# A helical minibinder against a NIPSNAP protein

The starting design is an 82-residue minibinder that lays its first two helices against a mostly helical patch on a NIPSNAP protein from Alphaproteobacteria. Every structure and outcome here is predicted by a model, with no binding measured.

Starting design: NNASEEEEIRELLRDFETLLRYVERAQRAGNRRRARENLEDAEDVMEALIAMLERMGGRGPELDEELARLRAVFEALRARNQ

Target: MSGYVYLAHLSIPRDMEDAFNALYDSGYVPNLLQVPGVRACRRFKLEWSDSEMPEYLAFYEVDSPDVPKSAAWKEASVRCGWAEKIRPHLTTRRHGLFRELSQAESEAASAIPPGT

Predicted complex (target, then binder):
């Protein structure tokens, strides 16, 4: 498991949701999974929140903070028509790259043999 | 597969042109935030097109020429949005 996750929090008008989800699942996610350093993607729809929160979350496991900024990512992200068909209609788009805390660092550190 | 690659480039050239029209419409509407977002989206498509045509190594000179024309439009619209 990589120590990084990339999150996309997105909102889109209700009348665009079917097109948004269909292209995400048929084109965008499959394209992104081919990018070097992308290990997995899962998508979620908001069930509840205690504050304003975008209705859709895409959760990517990536090998480094640079993967979502790479040329390969940018190229893959536009090849299904996402940039023209979906992005102009998003009402919210927030992205973040997160490093997994302590447990990933502890597990990597525990691979170091005990001292002699 | 040159034929498949050329068709992908043509699709992206159409997407780029459409996004540039969205920039212009947002600018006419005075919506600076939307214009900036559309410029960013257009730039992503433009960067992909540059990389794809570089890999073609000049095998698509009409496509290279079309990208050059659209890049000039992009730069003019970006300058207008400052």
């Amino acid at each position: 498991m990589s120590g990084y996750v990339y999150l996309a929090h997105l909102s889109i008008p209700r009348d665009m949701e079917d097109a948004f989800n269909a292209l995400y699942d048929s084109g965008y996610v499959p394209n992104l999974l081919q990018v070097p350093g992308v290990r997995a993607c899962r998508r979620f729809k908001l069930e509840w929140s205690d504050s304003e929160m975008p209705e859709y979350l895409a959760f990517y496991e990536v090998d480094s903070p640079d993967v979502p900024k790479s040329a390969a990512w940018k190229e893959a992200s536009v090849r299904c028509g996402w940039a023209e068909k979906i992005r102009p209609h998003l009402t919210t788009r927030r992205h973040g790259l997160f490093r997994e805390l302590s447990q990933a660092e502890s597990e990597a550190a525990s691979a170091i043999p005990p001292g002699t | 597969n040159n034929a498949s690659e050329e068709e992908e480039i043509r699709e992206l050239l159409r997407d780029f042109e459409t996004l540039l029209r969205y920039v212009e419409r947002a600018q006419r509407a005075g919506n600076r935030r939307r214009a900036r977002e559309n410029l960013e989206d257009a730039e992503d498509v433009m960067e992909a097109l540059i990389a794809m045509l570089e890999r073609m190594g000049g095998r698509g000179p009409e496509l290279d020429e079309e990208l050059a024309r659209l890049r000039a439009v992009f730069e003019a619209l970006r300058a207008r949005n400052q």

Binder helix 1 touches target Val78, Arg79, Ala83, Glu84 and Pro88, while helix 2 forms salt bridges with target Lys74, Glu75, Arg87 and Arg93. Each mutant is made from, and compared with, the incumbent, the best design so far.

## Helix 2 beside target Glu75

With binder alanine 48 changed to isoleucine, would the mutant bind the target better or worse than the incumbent? Worse, the model predicts. Ala48 rests against target Glu75. Isoleucine also reaches target Lys74 and Val78, but binder Met52 leaves Glu75, so the branched side chain may crowd a close fit.

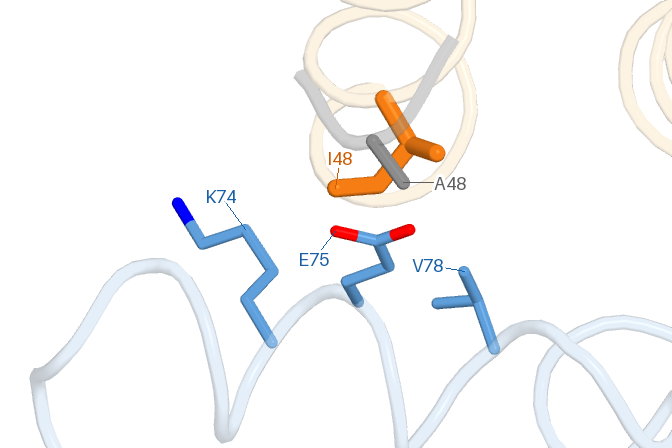
Alanine 48 to isoleucine, with the old side chain gray, the new one orange, and target Lys74, Glu75 and Val78 blue. The close-ups each come from a single predicted structure, whose polar contacts are dashed; the discussion ignores those that don't recur across predictions.

If binder alanine 48 changes to phenylalanine, does binding go down? Yes, predicted binding drops. The ring spreads over target Glu75, Val78 and Arg79, while binder Met52 and Arg55 lose hold of Glu75. Added bulk seems to come at the neighbours' expense.

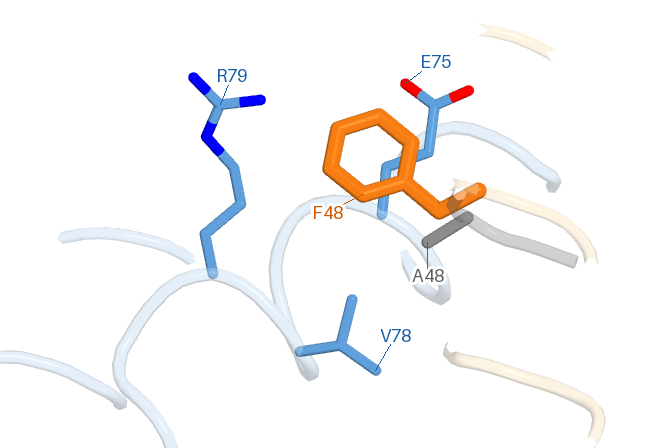
Alanine 48 to phenylalanine, beside target Glu75, Val78 and Arg79.

Is binder alanine 48 to serine affinity-enhancing, affinity-reducing or neutral? Strongly affinity-reducing, as modelled. Serine still touches target Glu75, but binder Met52 no longer does, and binder Glu8 loses its salt bridge to target Arg79. Smallness is apparently not enough: a hydroxyl is costly to bury, and serine favors helices less than alanine does.

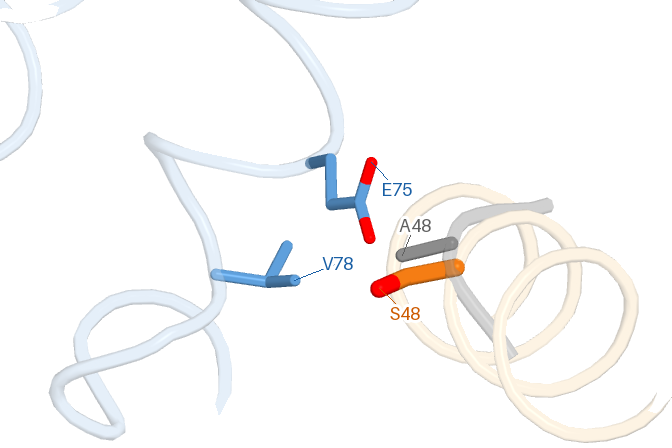
Alanine 48 to serine, beside target Glu75 and Val78.

Would changing arginine 55 to histidine strengthen the binder's grip? No, the predicted grip weakens. Arg55 pairs with target Glu75, despite lying near the like-charged target Arg79. Histidine, shorter and mostly neutral, makes no lasting contact.

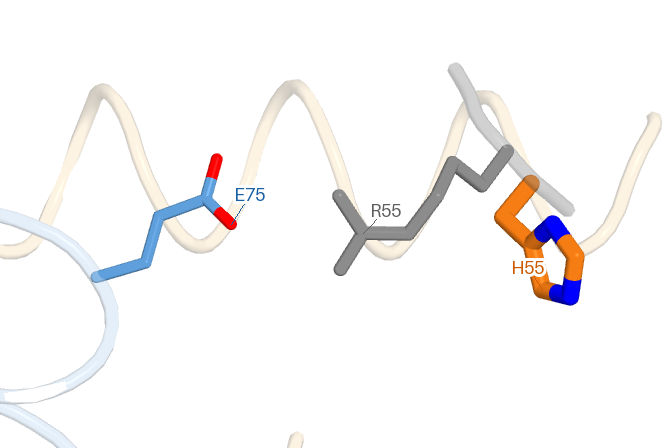
Arginine 55 to histidine, with target Glu75.

Would one anticipate poorer binding from binder arginine 55 to valine? Yes, weaker binding is expected. Valine likewise gives up the salt bridge to target Glu75 and touches nothing on the target steadily. Both replacements suggest that this position needs reach and positive charge.

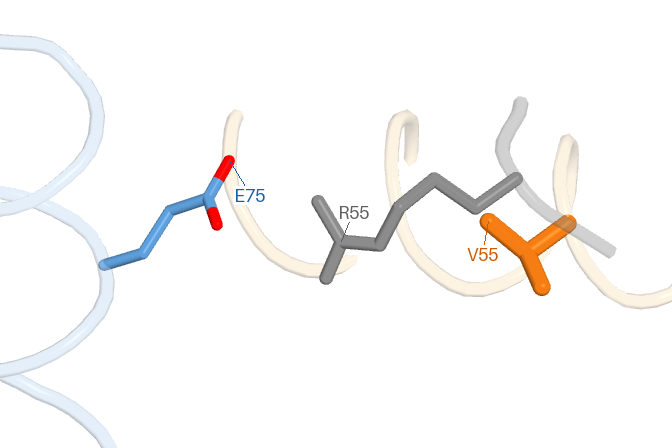
Arginine 55 to valine, with target Glu75.

## Around target Glu84, Arg87 and Pro88

Is binder threonine 18 to arginine an improvement or a regression? Neither; predicted binding is on par, and threonine stays. On helix 1, Thr18 lies against target Glu84. Arginine keeps that contact and adds a salt bridge, whose benefit may be offset by the cost of ordering a flexible side chain.

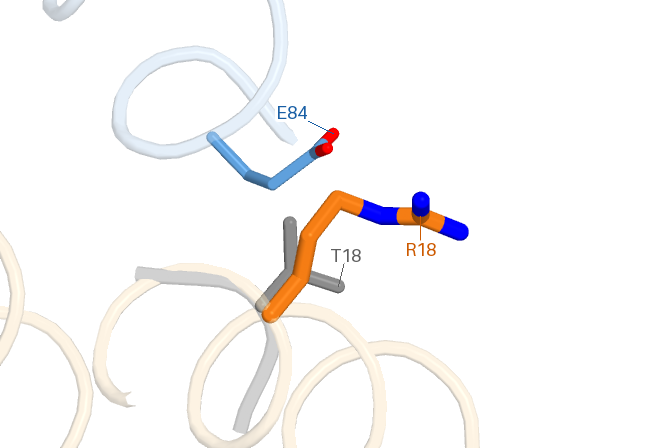
Threonine 18 to arginine, beside target Glu84.

Would the binder do better or worse with asparagine 38 changed to arginine? Better, by prediction, and this mutant becomes the incumbent. Asn38, on helix 2, only grazes target Pro88, whereas arginine settles against it. Nearby, binder Asp41 gains a salt bridge to target Arg87. These gains appear to outweigh the packing lost by binder Leu12 on target Val78 and by binder Met52 on target Glu75.

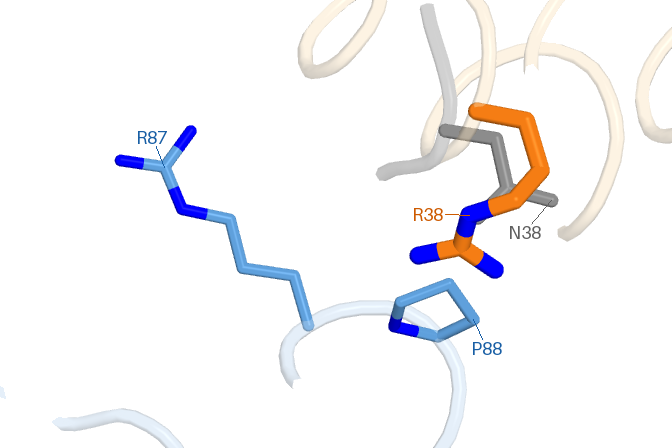
Asparagine 38 to arginine, beside target Arg87 and Pro88.

If binder aspartate 41 changes to threonine, does binding go down? Yes, predicted binding falls sharply. Asp41, on helix 2, pairs with target Arg87 and Arg93, and threonine removes the negative charge that attracts them both. That is a plausible cause, but the mutant cannot be placed reliably, so its contacts are unknown.

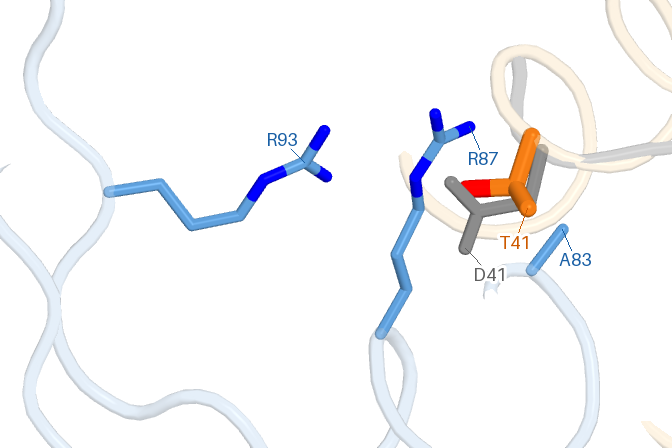
Aspartate 41 to threonine, overlaid on the incumbent's pose, with target Ala83, Arg87 and Arg93.

Does binder aspartate 44 to leucine enhance affinity, reduce it or leave it alone? It reduces computed affinity. This helix 2 position trades a salt bridge with target Arg87 for packing against target Lys74, apparently a poor exchange on so positive a surface.

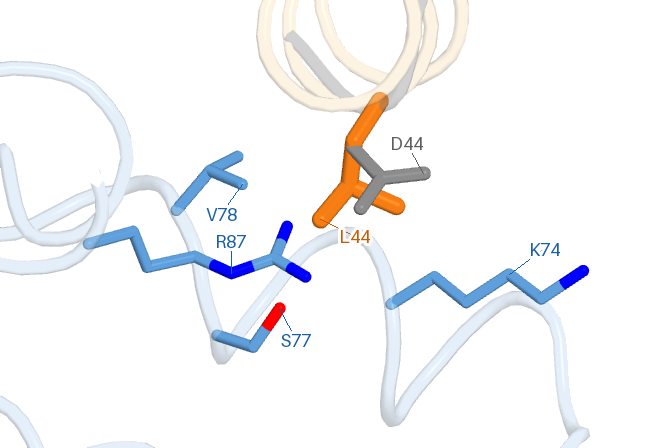
Aspartate 44 to leucine, with target Lys74, Ser77, Val78 and Arg87.

Would changing aspartate 41 to proline tighten the binder's hold? No, the modelled hold is far weaker. Proline touches target Ala83 and Arg87 but cannot form aspartate's salt bridges, and binder Tyr22 leaves target Pro88. Proline may also strain helix 2, though lost charge is what it shares with threonine.

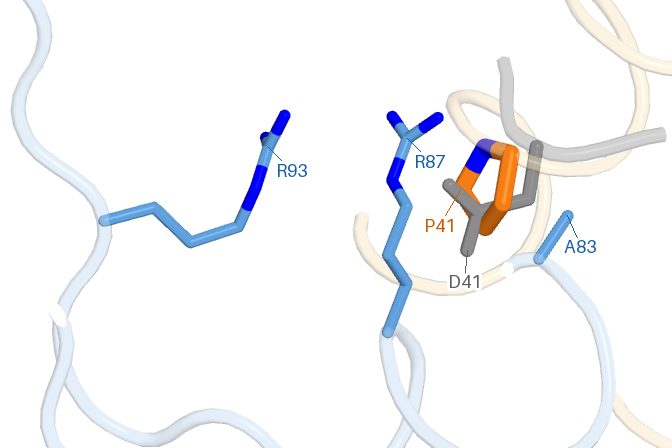
Aspartate 41 to proline, with target Ala83, Arg87 and Arg93.

## Helix 2 away from the target

Should one expect weaker binding from binder arginine 36 to alanine? No, comparable binding is predicted, and the incumbent stands. Neither side chain keeps in touch with the target, which probably explains the indifference.

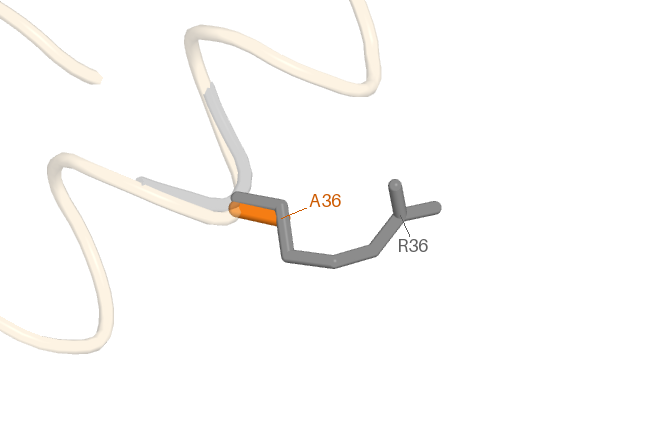
Arginine 36 to alanine, with no target residue near enough to draw.

## Along helix 1

Is binder leucine 12 to tyrosine a step forward or back? A large step back in predicted binding. In the incumbent, Leu12 leans on target Arg79. The larger, more polar ring may not fit, but the model finds no trustworthy placement in which to check this.

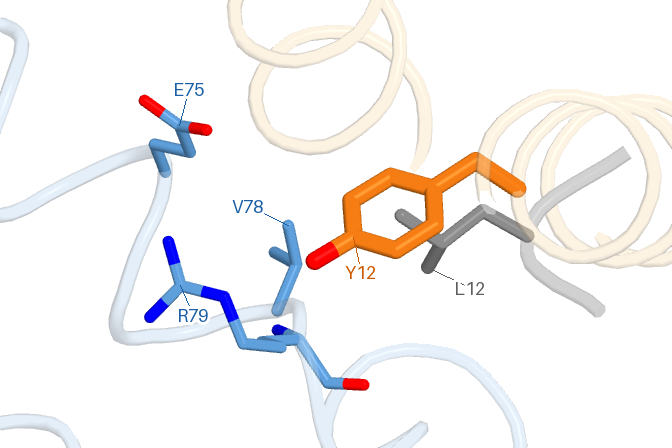
Leucine 12 to tyrosine, with target Glu75, Val78 and Arg79.

Would the binder hold the target more or less tightly with threonine 18 changed to serine? Neither; the prediction is about the same, so threonine remains. Serine keeps the contact with target Glu84 and adds a hydrogen bond, while binder Asp15 pairs with target Lys85. Again, extra polar contacts here bring no clear benefit.

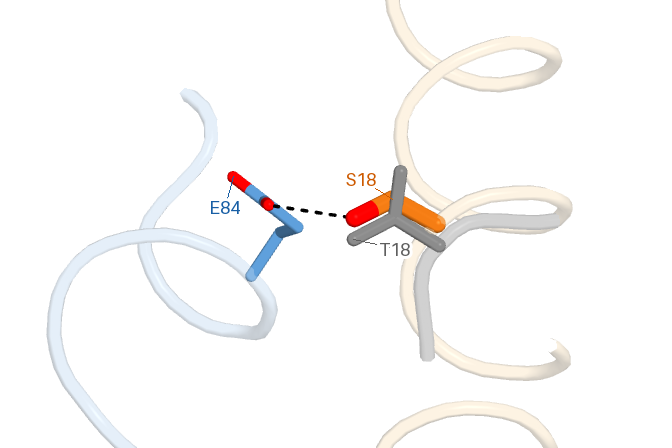
Threonine 18 to serine, beside target Glu84.

If binder glutamate 8 changes to valine, does binding go down? No, predicted binding goes up, and Val8 joins Arg38 in the incumbent. Glu8 forms a salt bridge with target Arg79; valine packs against that arginine instead. Binder Glu5 takes over the pairing, though close to the like-charged target Glu75, and binder Leu12 shifts back to target Val78. The gain may come from adding nonpolar contact while Arg79 keeps an acidic partner.

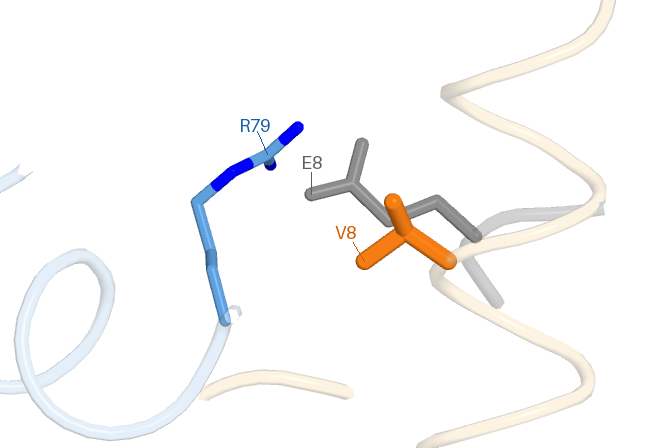
Glutamate 8 to valine, beside target Arg79.

## Helix 2 at target Pro88

How would you classify the effect of binder arginine 38 to tyrosine? Affinity-reducing in the prediction, so Arg38 stays. Tyrosine also rests on target Pro88, but binder Asp41 loses its salt bridge to target Arg87. That bridge is absent with Asn38 in the starting design too, suggesting that arginine helps partly through its neighbour.

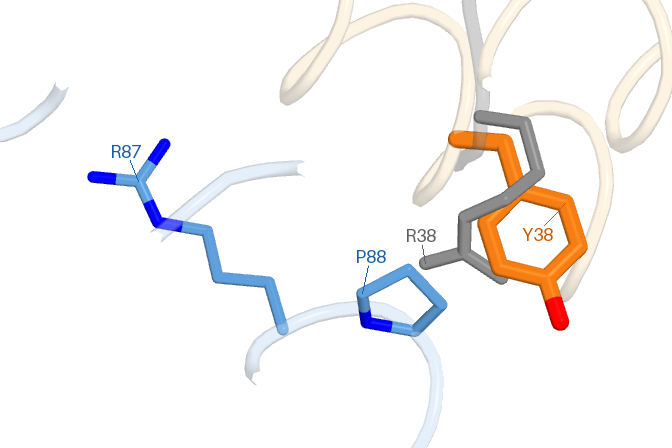
Arginine 38 to tyrosine, beside target Arg87 and Pro88.

## Helix 3

Would changing glutamate 66 to threonine strengthen the binder's grip? No, predicted binding stays roughly where it was, and the change is not kept. Neither residue has a stable contact with the target.

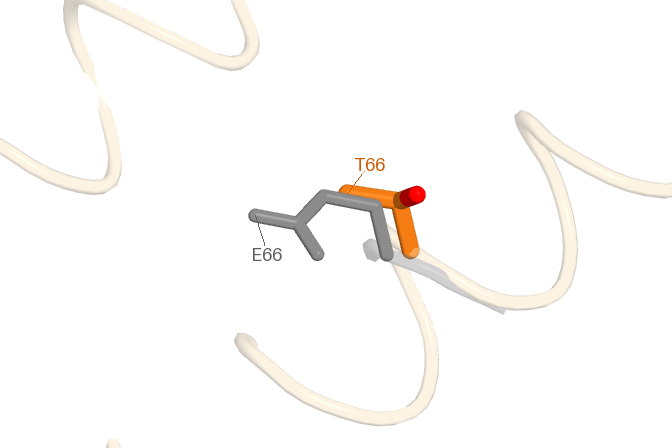
Glutamate 66 to threonine, with no target residue near enough to draw.

## What this target wants

The best design carries asparagine 38 to arginine and glutamate 8 to valine, and is predicted to bind far better than the start.

Final design: NNASEEEVIRELLRDFETLLRYVERAQRAGNRRRARERLEDAEDVMEALIAMLERMGGRGPELDEELARLRAVFEALRARNQ

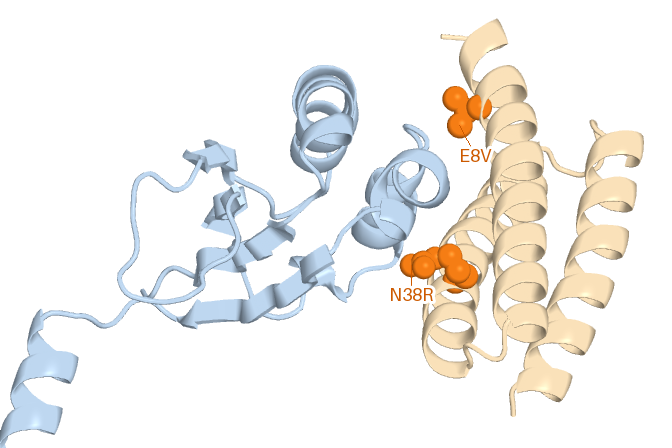
The final complex, with the target pale blue, the binder pale orange and the changed side chains as orange spheres.

On binder helix 2, the predictions favor complementary charge: Asp41 above all, facing target Arg87 and Arg93, with Asp44 facing target Arg87 and Arg55 reaching target Glu75. They also favor arginine at binder position 38, against target Pro88, and a small, nonpolar alanine at 48.

On helix 1, they favor aliphatic side chains, Val8 and Leu12, against target Arg79 and Val78, with binder Glu5 supplying the countercharge. Binder positions 18, 36 and 66 tolerate the changes tried without benefiting.

The predictions argue against removing the charges at binder positions 41, 44 and 55, placing bulk or a hydroxyl at 48, and putting tyrosine at 12 or 38. A new contact is best judged together with what its neighbours gain or lose.